# Substitutions in a nanobody against Kbp

The target is the potassium binding protein Kbp from Chloroflexota.

Target sequence: MLVQRITGDPDTVRATLDDLVEANLRFLADSEPPAPEPQLYTVQSGDSLSRIALQVYGQASLWTIIFEANRDVLSDPSLIRPGQVLVIPPKPA

Starting nanobody, numbered sequentially along the chain: DVQLQASGGGSVQAGGSLRLSCVASQNIRRFYYMGWYRQVPGSQRERVALIVSSETQYAGSVEGRFTISRDNAKNSIYLQMNNLKPEDSAVYYCRANDGKGYWGQGTQVTVSS

Modelled complex:
Amino acid sequence: MLVQRITGDPDTVRATLDDLVEANLRFLADSEPPAPEPQLYTVQSGDSLSRIALQVYGQASLWTIIFEANRDVLSDPSLIRPGQVLVIPPKPA
Amino acid sequence: DVQLQASGGGSVQAGGSLRLSCVASQNIRRFYYMGWYRQVPGSQRERVALIVSSETQYAGSVEGRFTISRDNAKNSIYLQMNNLKPEDSAVYYCRANDGKGYWGQGTQVTVSS
């Protein structure tokens, strides 16, 4: 029975692994979302500000940020209508 | 401190054009959005046009006739108003928002038939 071995200089293997780890870290850093940007969102049937916040920020509790940015058209956070256009501020850090 | 100075209002006949300007005292890249609003006596302010990053949005009553634009180098936004109608007569205000809303002083637009 023959044992198959990976042949290679241990220092070369370690350097290659370090390069791959660094390349993956740079890829992840380059793949990070860009700096927060405001965007427009058109209210859909069945939306609420918390549902929209969950969708756009991943956190329903951030709905207050959307409400405060849209006080020009919203007086009551519960009274949004389909077709209404809201500004979505950048997600806070 | 943010100050917005709107100008370019005036009187025109129906079918005419006007261009409004709004100059900010701060670098306008800092705002989440800027926009134009209008108000007639006895009514609430109406959102007319917004510019958000590179996107624009218009009230249905002005779409196709009005164009909002931005010049970051001049810290300004503009509203080109074409084919004006008497219904467009109002005081026009510019707004900026960076988490807090800022209003400019109004500029009167009067369109006579």

Every structure and outcome here comes from a structure prediction model, and no binding was measured.

## Round 1: p.Ser53Lys

What does lysine do in CDR2?

Prediction: The variant ranks lower than the starting design. Ser53 hydrogen bonds to the backbone of target Pro38. Lysine replaces that bond with packing on Glu37 and Pro38 and a salt bridge to Glu37, apparently a poor trade.

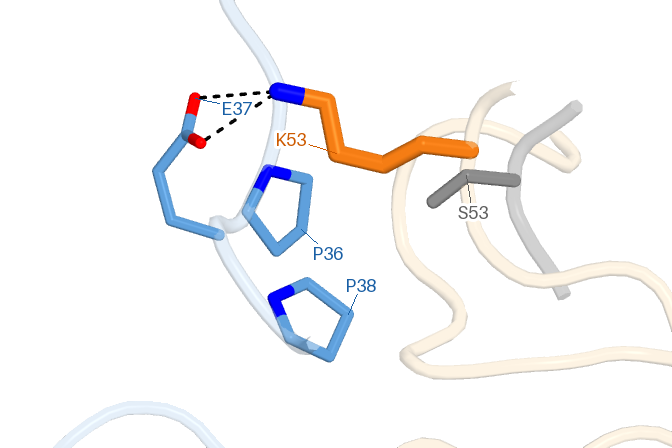
p.Ser53Lys near target Glu37 and Pro38, with the old side chain gray, the new one orange and target residues blue. Each close-up shows one of several predicted models, with close polar atoms joined by dashes; the text follows the consensus of the predictions, so the two can differ.

## Round 2: p.Val52Ala

Can the neighboring CDR2 position be smaller?

Prediction: Binding is far less likely, by the model. Val52 rests against target Pro38, Gln39, Leu40 and Val87. With alanine, no reliable pose emerges, suggesting that a lone methyl group cannot cover this largely hydrophobic patch.

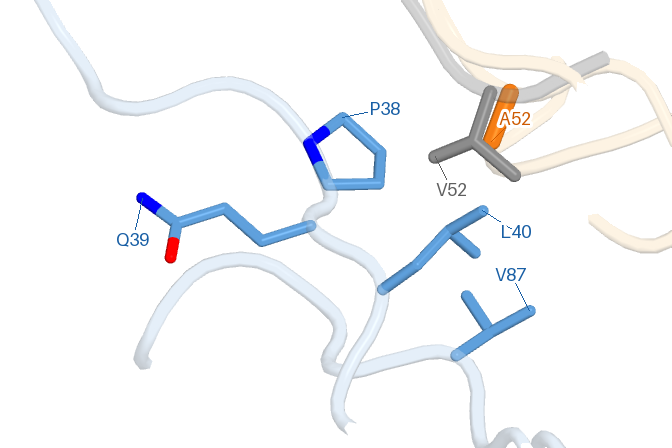
p.Val52Ala with target Pro38, Gln39, Leu40 and Val87.

## Round 3: p.Val52Ala + p.Glu55Asn + p.Gln57Asn

What if three CDR2 side chains shorten together?

Prediction: This ranks far below the starting design. Glu55 normally packs on target Leu40 and hydrogen bonds to its backbone, while Gln57 touches target Val85. The variant has no dependable pose, but p.Val52Ala does that alone, so the asparagines cannot be judged.

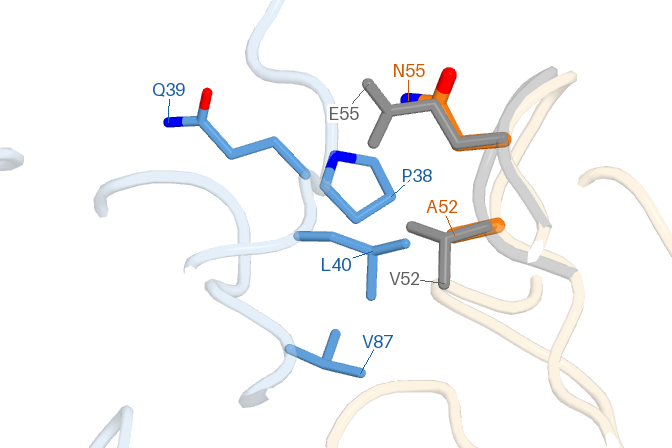
p.Val52Ala and p.Glu55Asn, overlaid on the earlier pose, with target Pro38, Gln39, Leu40 and Val87.

## Round 4: p.Gln57Trp

How does an aromatic ring fare at CDR2 position 57?

Prediction: It ranks higher and is carried forward. Like glutamine, tryptophan packs on target Val85, but its broad ring probably suits that nonpolar side chain better. The binder's framework Arg47 also gains a hydrogen bond to target Asn70.

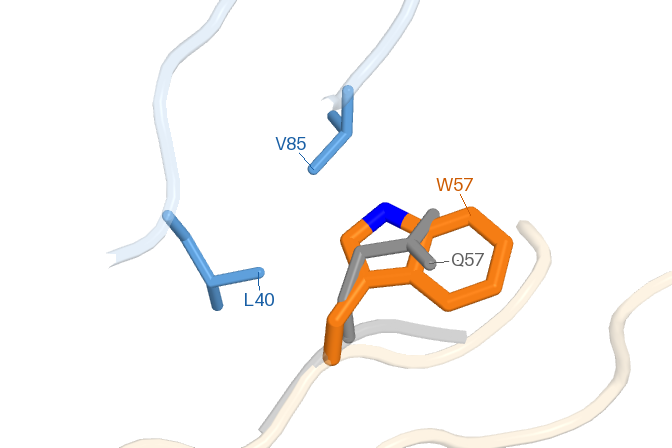
p.Gln57Trp with target Leu40 and Val85.

## Round 5: p.Val52Leu

What about a longer aliphatic side chain at 52?

Prediction: The model finds binding more likely, and Leu52 joins Trp57 in the best design so far. Leucine keeps target Pro38, Gln39 and Leu40 but gives up Val87. Binder Trp57 now also reaches Leu40, while Ser53 loses its bond to the Pro38 backbone. Better shared coverage of Leu40 may outweigh the losses.

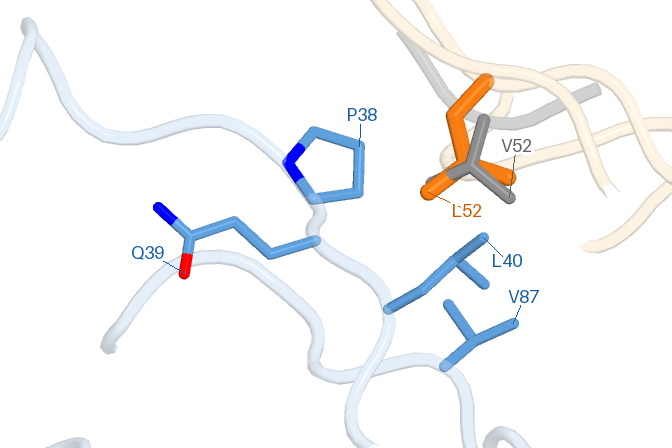
p.Val52Leu with target Pro38, Gln39, Leu40 and Val87.

## Round 6: p.Glu55Gln

Does the charge at 55 matter?

Prediction: The ranking is about the same, so glutamate stays. By this stage Glu55 only packs on target Leu40. Glutamine keeps that contact and adds a hydrogen bond to the Leu40 backbone, with no evident benefit.

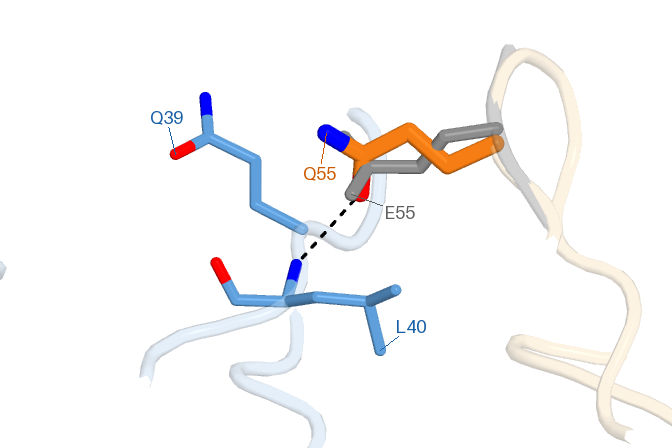
p.Glu55Gln with target Gln39 and Leu40.

## Round 7: p.Leu50Ile + p.Ser53Gly + p.Asn97Leu

How do two CDR2 substitutions combine with a leucine in CDR3?

Prediction: Together they rank far lower than the best design so far. Position 50 loses its faint contact with target Leu40 and Val87, and glycine removes the hydrogen bond Ser53 now makes to target Glu37. Leu97 packs on target Ala69 and binder Trp103 on Asp72, but binder Tyr33 loses its hydrogen bonds to both, and Glu55 leaves Leu40. The lost bonds may explain the drop, though no one substitution can be blamed.

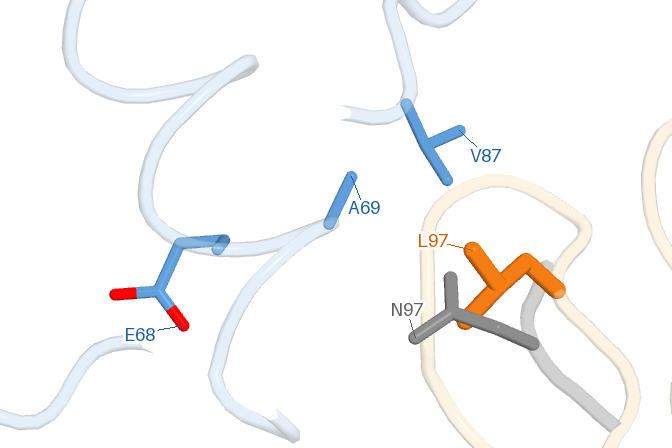
p.Asn97Leu with target Glu68, Ala69 and Val87.

## Round 8: p.Tyr32Phe + p.Leu52Ser + p.Gly99Tyr

What follows from a substitution in each CDR?

Prediction: Binding becomes much less likely in the model. Phe32 keeps tyrosine's contacts with target Pro38, Pro89 and Pro90 and adds Asn24. Tyr99 reaches target Leu20, Ile65 and Pro89 and bonds to the Pro90 backbone. However, Ser52 only grazes Pro38, the pose shifts, and binder Tyr33 trades its bonds to Ala69 and Asp72 for packing on Pro38 and Leu40. The new contacts seem unable to replace the original grip.

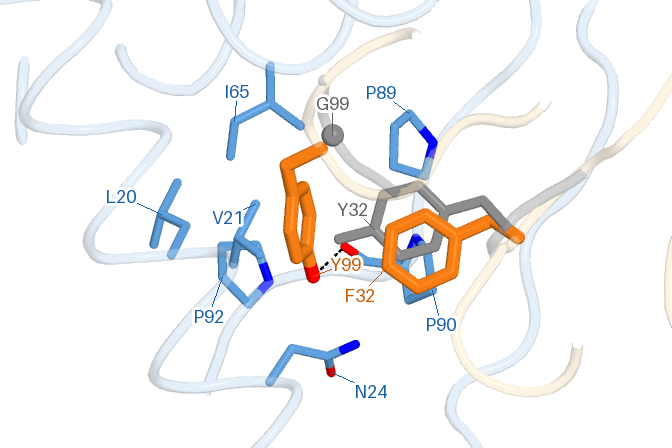
p.Gly99Tyr and p.Tyr32Phe, with the old binder overlaid on the new pose, near target Leu20, Asn24, Ile65, Pro89 and Pro90.

## Round 9: p.Tyr32Val + p.Ser53Thr + p.Glu55Gln

How do two beta-branched residues work alongside Gln55?

Prediction: The trio ranks higher, and all three substitutions carry forward. In CDR1, Val32 still touches target Pro38 and Pro89 but not Pro90. Thr53 packs on target Glu37 instead of hydrogen bonding to it, and Gln55 bonds to the Leu40 backbone. Gln55 alone was neutral, so the gain probably involves 32 or 53, but the contacts do not clearly explain it.

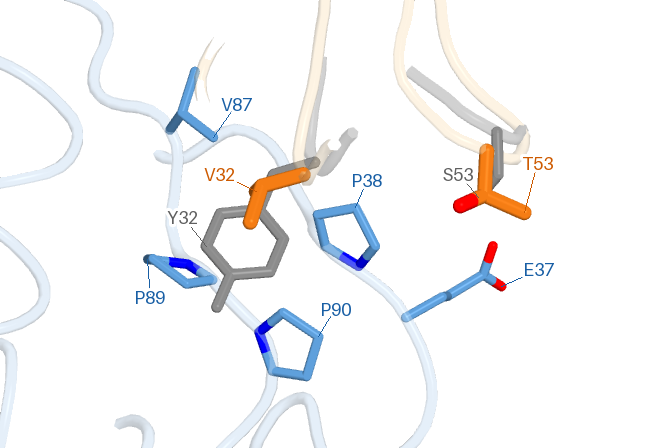
p.Tyr32Val and p.Ser53Thr with target Glu37, Pro38, Val87, Pro89 and Pro90.

## Round 10: p.Val32Phe + p.Tyr33Val + p.Arg95Lys

What if the CDR1 ring moves from 33 to 32 while CDR3 takes a lysine?

Prediction: The design ranks lower. Phe32 extends the packing to target Ala69, Val87 and Pro90. Val33 keeps Val87 but cannot make tyrosine's hydrogen bonds to the Ala69 backbone and Asp72. Lys95 hardly meets target Asp72, where arginine formed a salt bridge. Those polar links plausibly matter more than the extra packing.

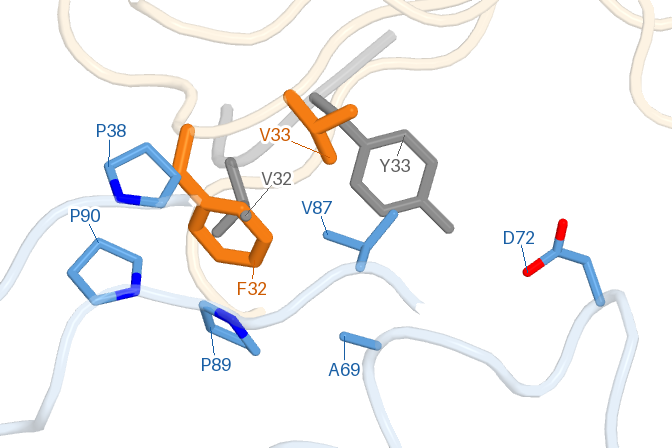
p.Val32Phe and p.Tyr33Val with target Pro38, Ala69, Asp72, Val87, Pro89 and Pro90.

## Round 11: p.Gly99Asn

Does a polar side chain at CDR3 position 99 make a difference?

Prediction: The model sees little change, and glycine stays. Both residues merely brush target Glu68, so asparagine appears to find no useful partner.

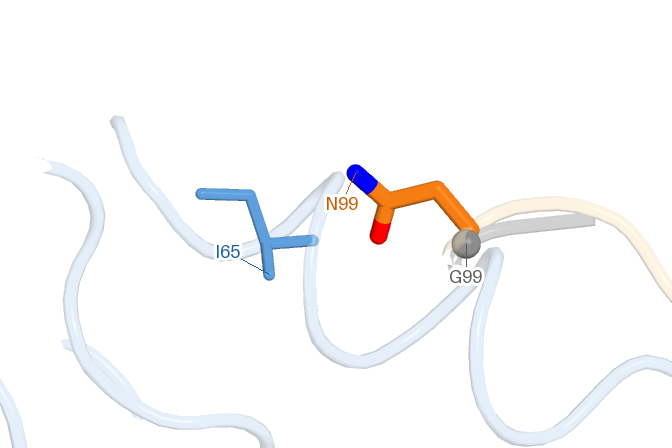
p.Gly99Asn with target Ile65.

## Round 12: p.Asn97Ser

What does a smaller polar residue do at 97?

Prediction: It ranks about level and is not adopted. Asn97 skims target Glu68 and Ala69, and serine skims only Ala69. There seems to be little interaction to lose.

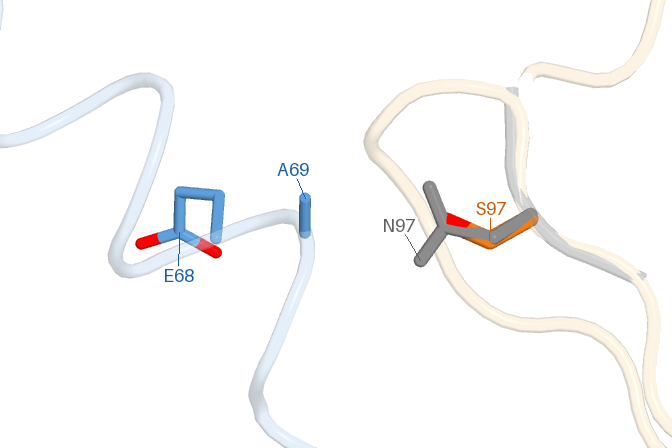
p.Asn97Ser with target Glu68 and Ala69.

## Round 13: p.Leu52Phe + p.Asn97Glu + p.Gly99Ser

How does a ring at 52 combine with two CDR3 substitutions?

Prediction: This variant ranks far lower. Phe52 keeps target Pro38 and Leu40 but exchanges Gln39 for Glu37, while Glu97 and Ser99 make no lasting contact. The pose shifts: binder Thr53 and Gln55 gain hydrogen bonds around Glu37 and Pro38, but Val32 leaves Pro89 and Tyr33 loses its bonds to Ala69 and Asp72. The ring's bulk could be responsible, as could repulsion between Glu97 and target Glu68.

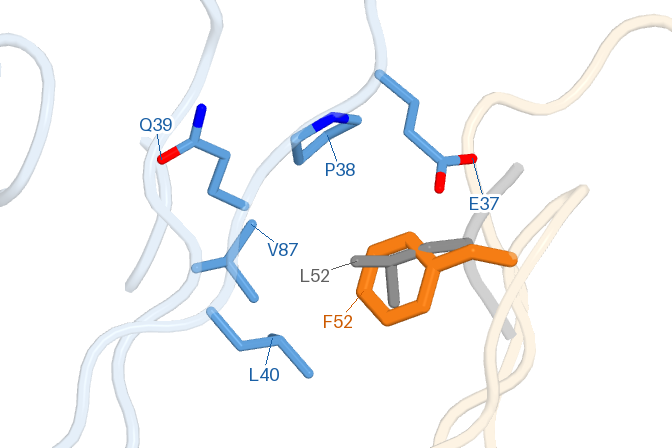
p.Leu52Phe with target Glu37, Pro38, Gln39, Leu40 and Val87.

## Round 14: p.Leu52Glu

Can position 52 carry a charge?

Prediction: By the model, glutamate makes binding far less likely. Leucine's packing on target Pro38, Gln39 and Leu40 gives way to an uncertain pose. Burying a carboxylate on this patch, near target Glu37, is probably costly.

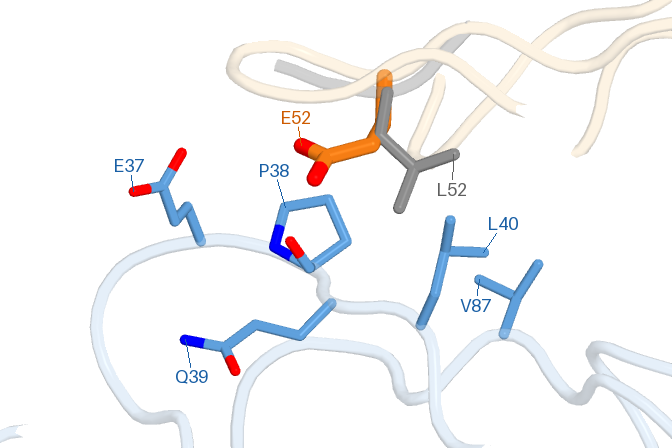
p.Leu52Glu, overlaid on the earlier pose, with target Glu37, Pro38, Gln39, Leu40 and Val87.

## Round 15: p.Leu52Ile + p.Gln55Gly + p.Arg95Asn

What happens when leucine's isomer arrives with shorter residues at 55 and 95?

Prediction: The combination ranks much lower. The model cannot place the binder reliably. Glycine has no side chain for target Leu40, and asparagine cannot form a salt bridge with Asp72, so the result says little about isoleucine itself.

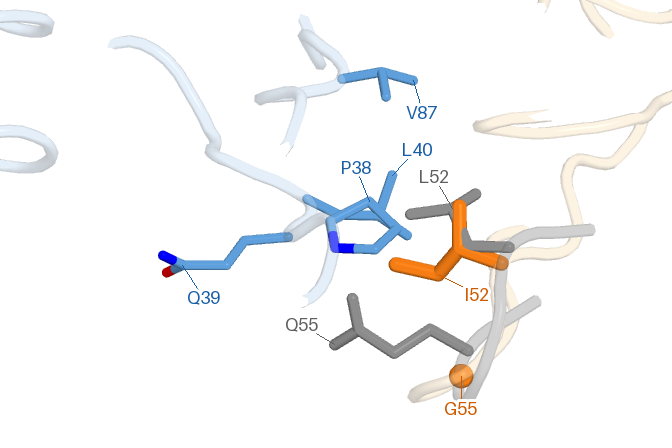
p.Leu52Ile and p.Gln55Gly with target Pro38, Gln39, Leu40 and Val87.

## Round 16: p.Gln55Gly

What does glycine at 55 do alone?

Prediction: Binding is less likely, according to the model. The packing on target Leu40 and the bond to its backbone both vanish, and binder Ser54 switches its hydrogen bond from target Glu37 to the Pro38 backbone. The side chain at 55 appears useful, though its removal explains only part of the previous round's drop.

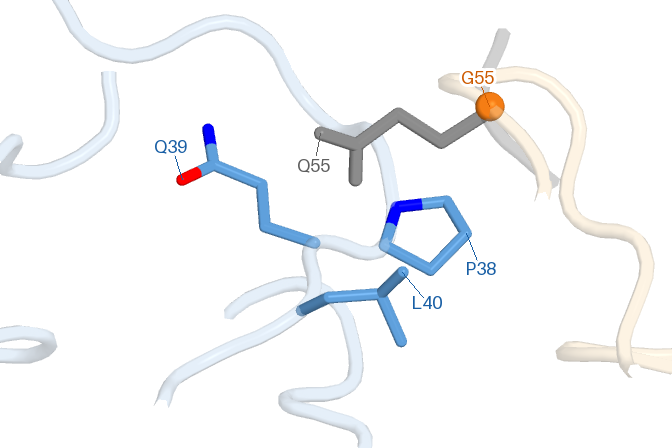
p.Gln55Gly with target Pro38, Gln39 and Leu40.

## Round 17: p.Leu52Asn

Can a neutral polar residue of similar size stand in for leucine?

Prediction: Asparagine ranks far lower. No convincing pose remains to preserve the contacts with target Pro38, Gln39 and Leu40. Size alone seems insufficient, and the patch probably needs a nonpolar partner.

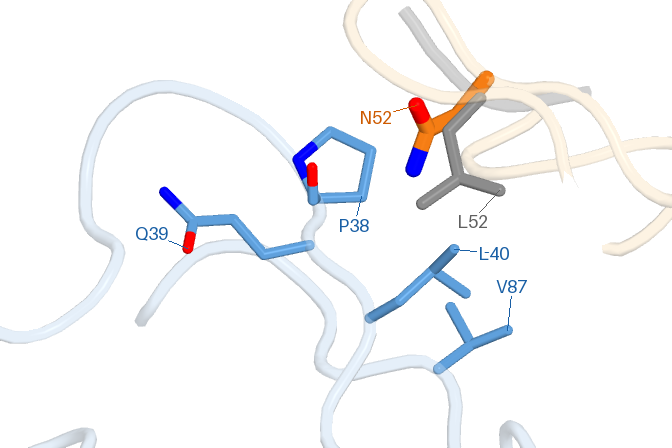
p.Leu52Asn, overlaid on the earlier pose, with target Pro38, Gln39, Leu40 and Val87.

## Round 18: p.Val32His + p.Leu50Asp + p.Leu52Phe

How do two rings and an aspartate fare?

Prediction: The model rates binding far less likely. Val32 and Leu52 normally share target Pro38, and Leu50 lightly touches Val87. The variant's placement is too uncertain to read contacts from. Crowding at Pro38 and a charge beside Val87 are both possible causes.

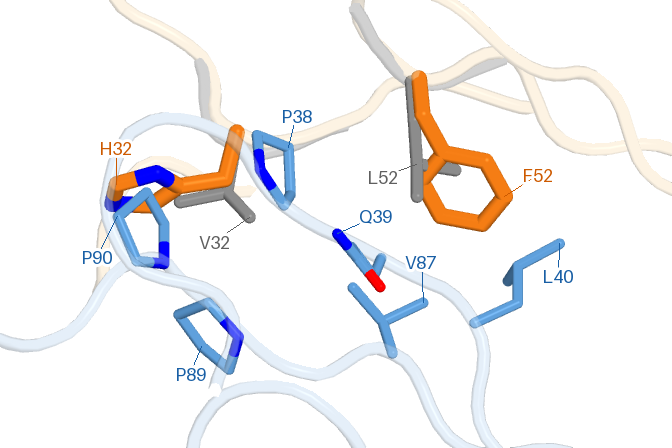
p.Leu52Phe and p.Val32His, overlaid on the earlier pose, with target Pro38, Leu40, Val87 and Pro89.

## Round 19: p.Val32Pro + p.Leu52Ala + p.Arg95Ile

What about proline in CDR1, alanine in CDR2 and isoleucine in CDR3?

Prediction: The set ranks far below the best design so far. Again no trustworthy pose emerges. Alanine at 52 was already damaging alone, and isoleucine cannot keep the salt bridge to target Asp72. Proline's effect on the packing against target Pro38 and Pro89 cannot be separated out.

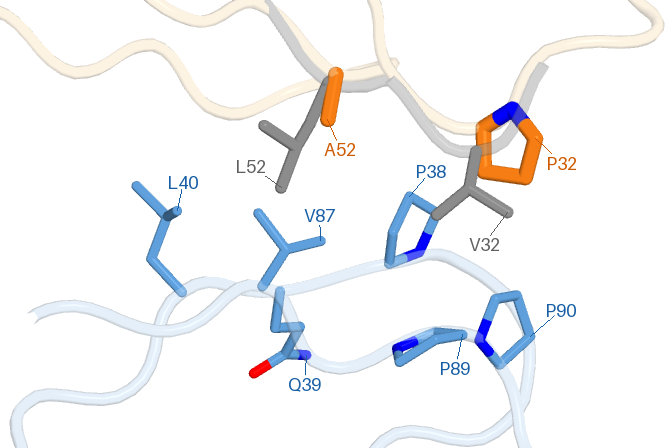
p.Val32Pro and p.Leu52Ala, overlaid on the earlier pose, with target Pro38, Leu40, Val87 and Pro89.

## The final design

The overall best is the round 9 design, p.Tyr32Val + p.Val52Leu + p.Ser53Thr + p.Glu55Gln + p.Gln57Trp. It ranks far higher than the start, and the model is confident in its interface.

Final sequence: DVQLQASGGGSVQAGGSLRLSCVASQNIRRFVYMGWYRQVPGSQRERVALILTSQTWYAGSVEGRFTISRDNAKNSIYLQMNNLKPEDSAVYYCRANDGKGYWGQGTQVTVSS

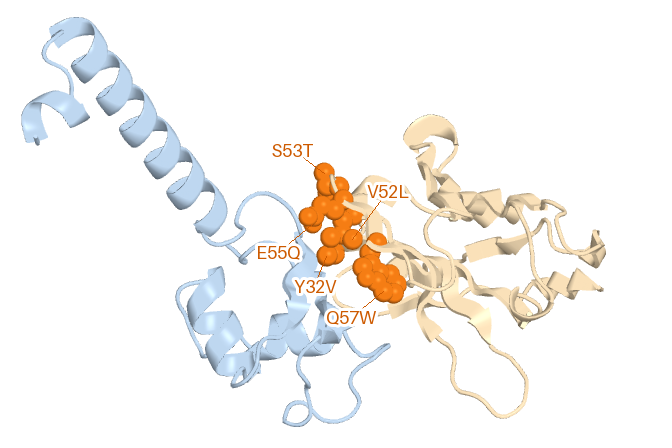
The final complex, with the target pale blue, the binder pale orange and side chains that differ from the start as orange spheres.

## What Kbp wants from a binder

The predictions favor nonpolar cover for target Pro38, Leu40 and Val85. At binder position 52, leucine does best and valine works, while alanine, glutamate and asparagine each leave no reliable pose. Tryptophan suits 57, and 55 prefers glutamine or glutamate to glycine against Leu40. Val32 and Thr53 fit beside target Pro38 and Glu37 respectively, though they were tested only in combination.

The predictions also favor keeping the polar network around target Asp72: hydrogen bonds from binder Tyr33 and Tyr37, and salt bridges from Arg47 and Arg95. Tyr33 and Arg47 also bond to the target backbone at Ala69 and Val85 respectively. Every variant that loses Tyr33's bonds or replaces Arg95 ranks lower, although each carries several substitutions.

Small polar substitutions at binder positions 97 and 99 make little difference alone. The choices to avoid, by the model, are tiny or polar residues at 52, lysine at 53, glycine at 55, and extra packing gained at the expense of the bonds to target Ala69 and Asp72.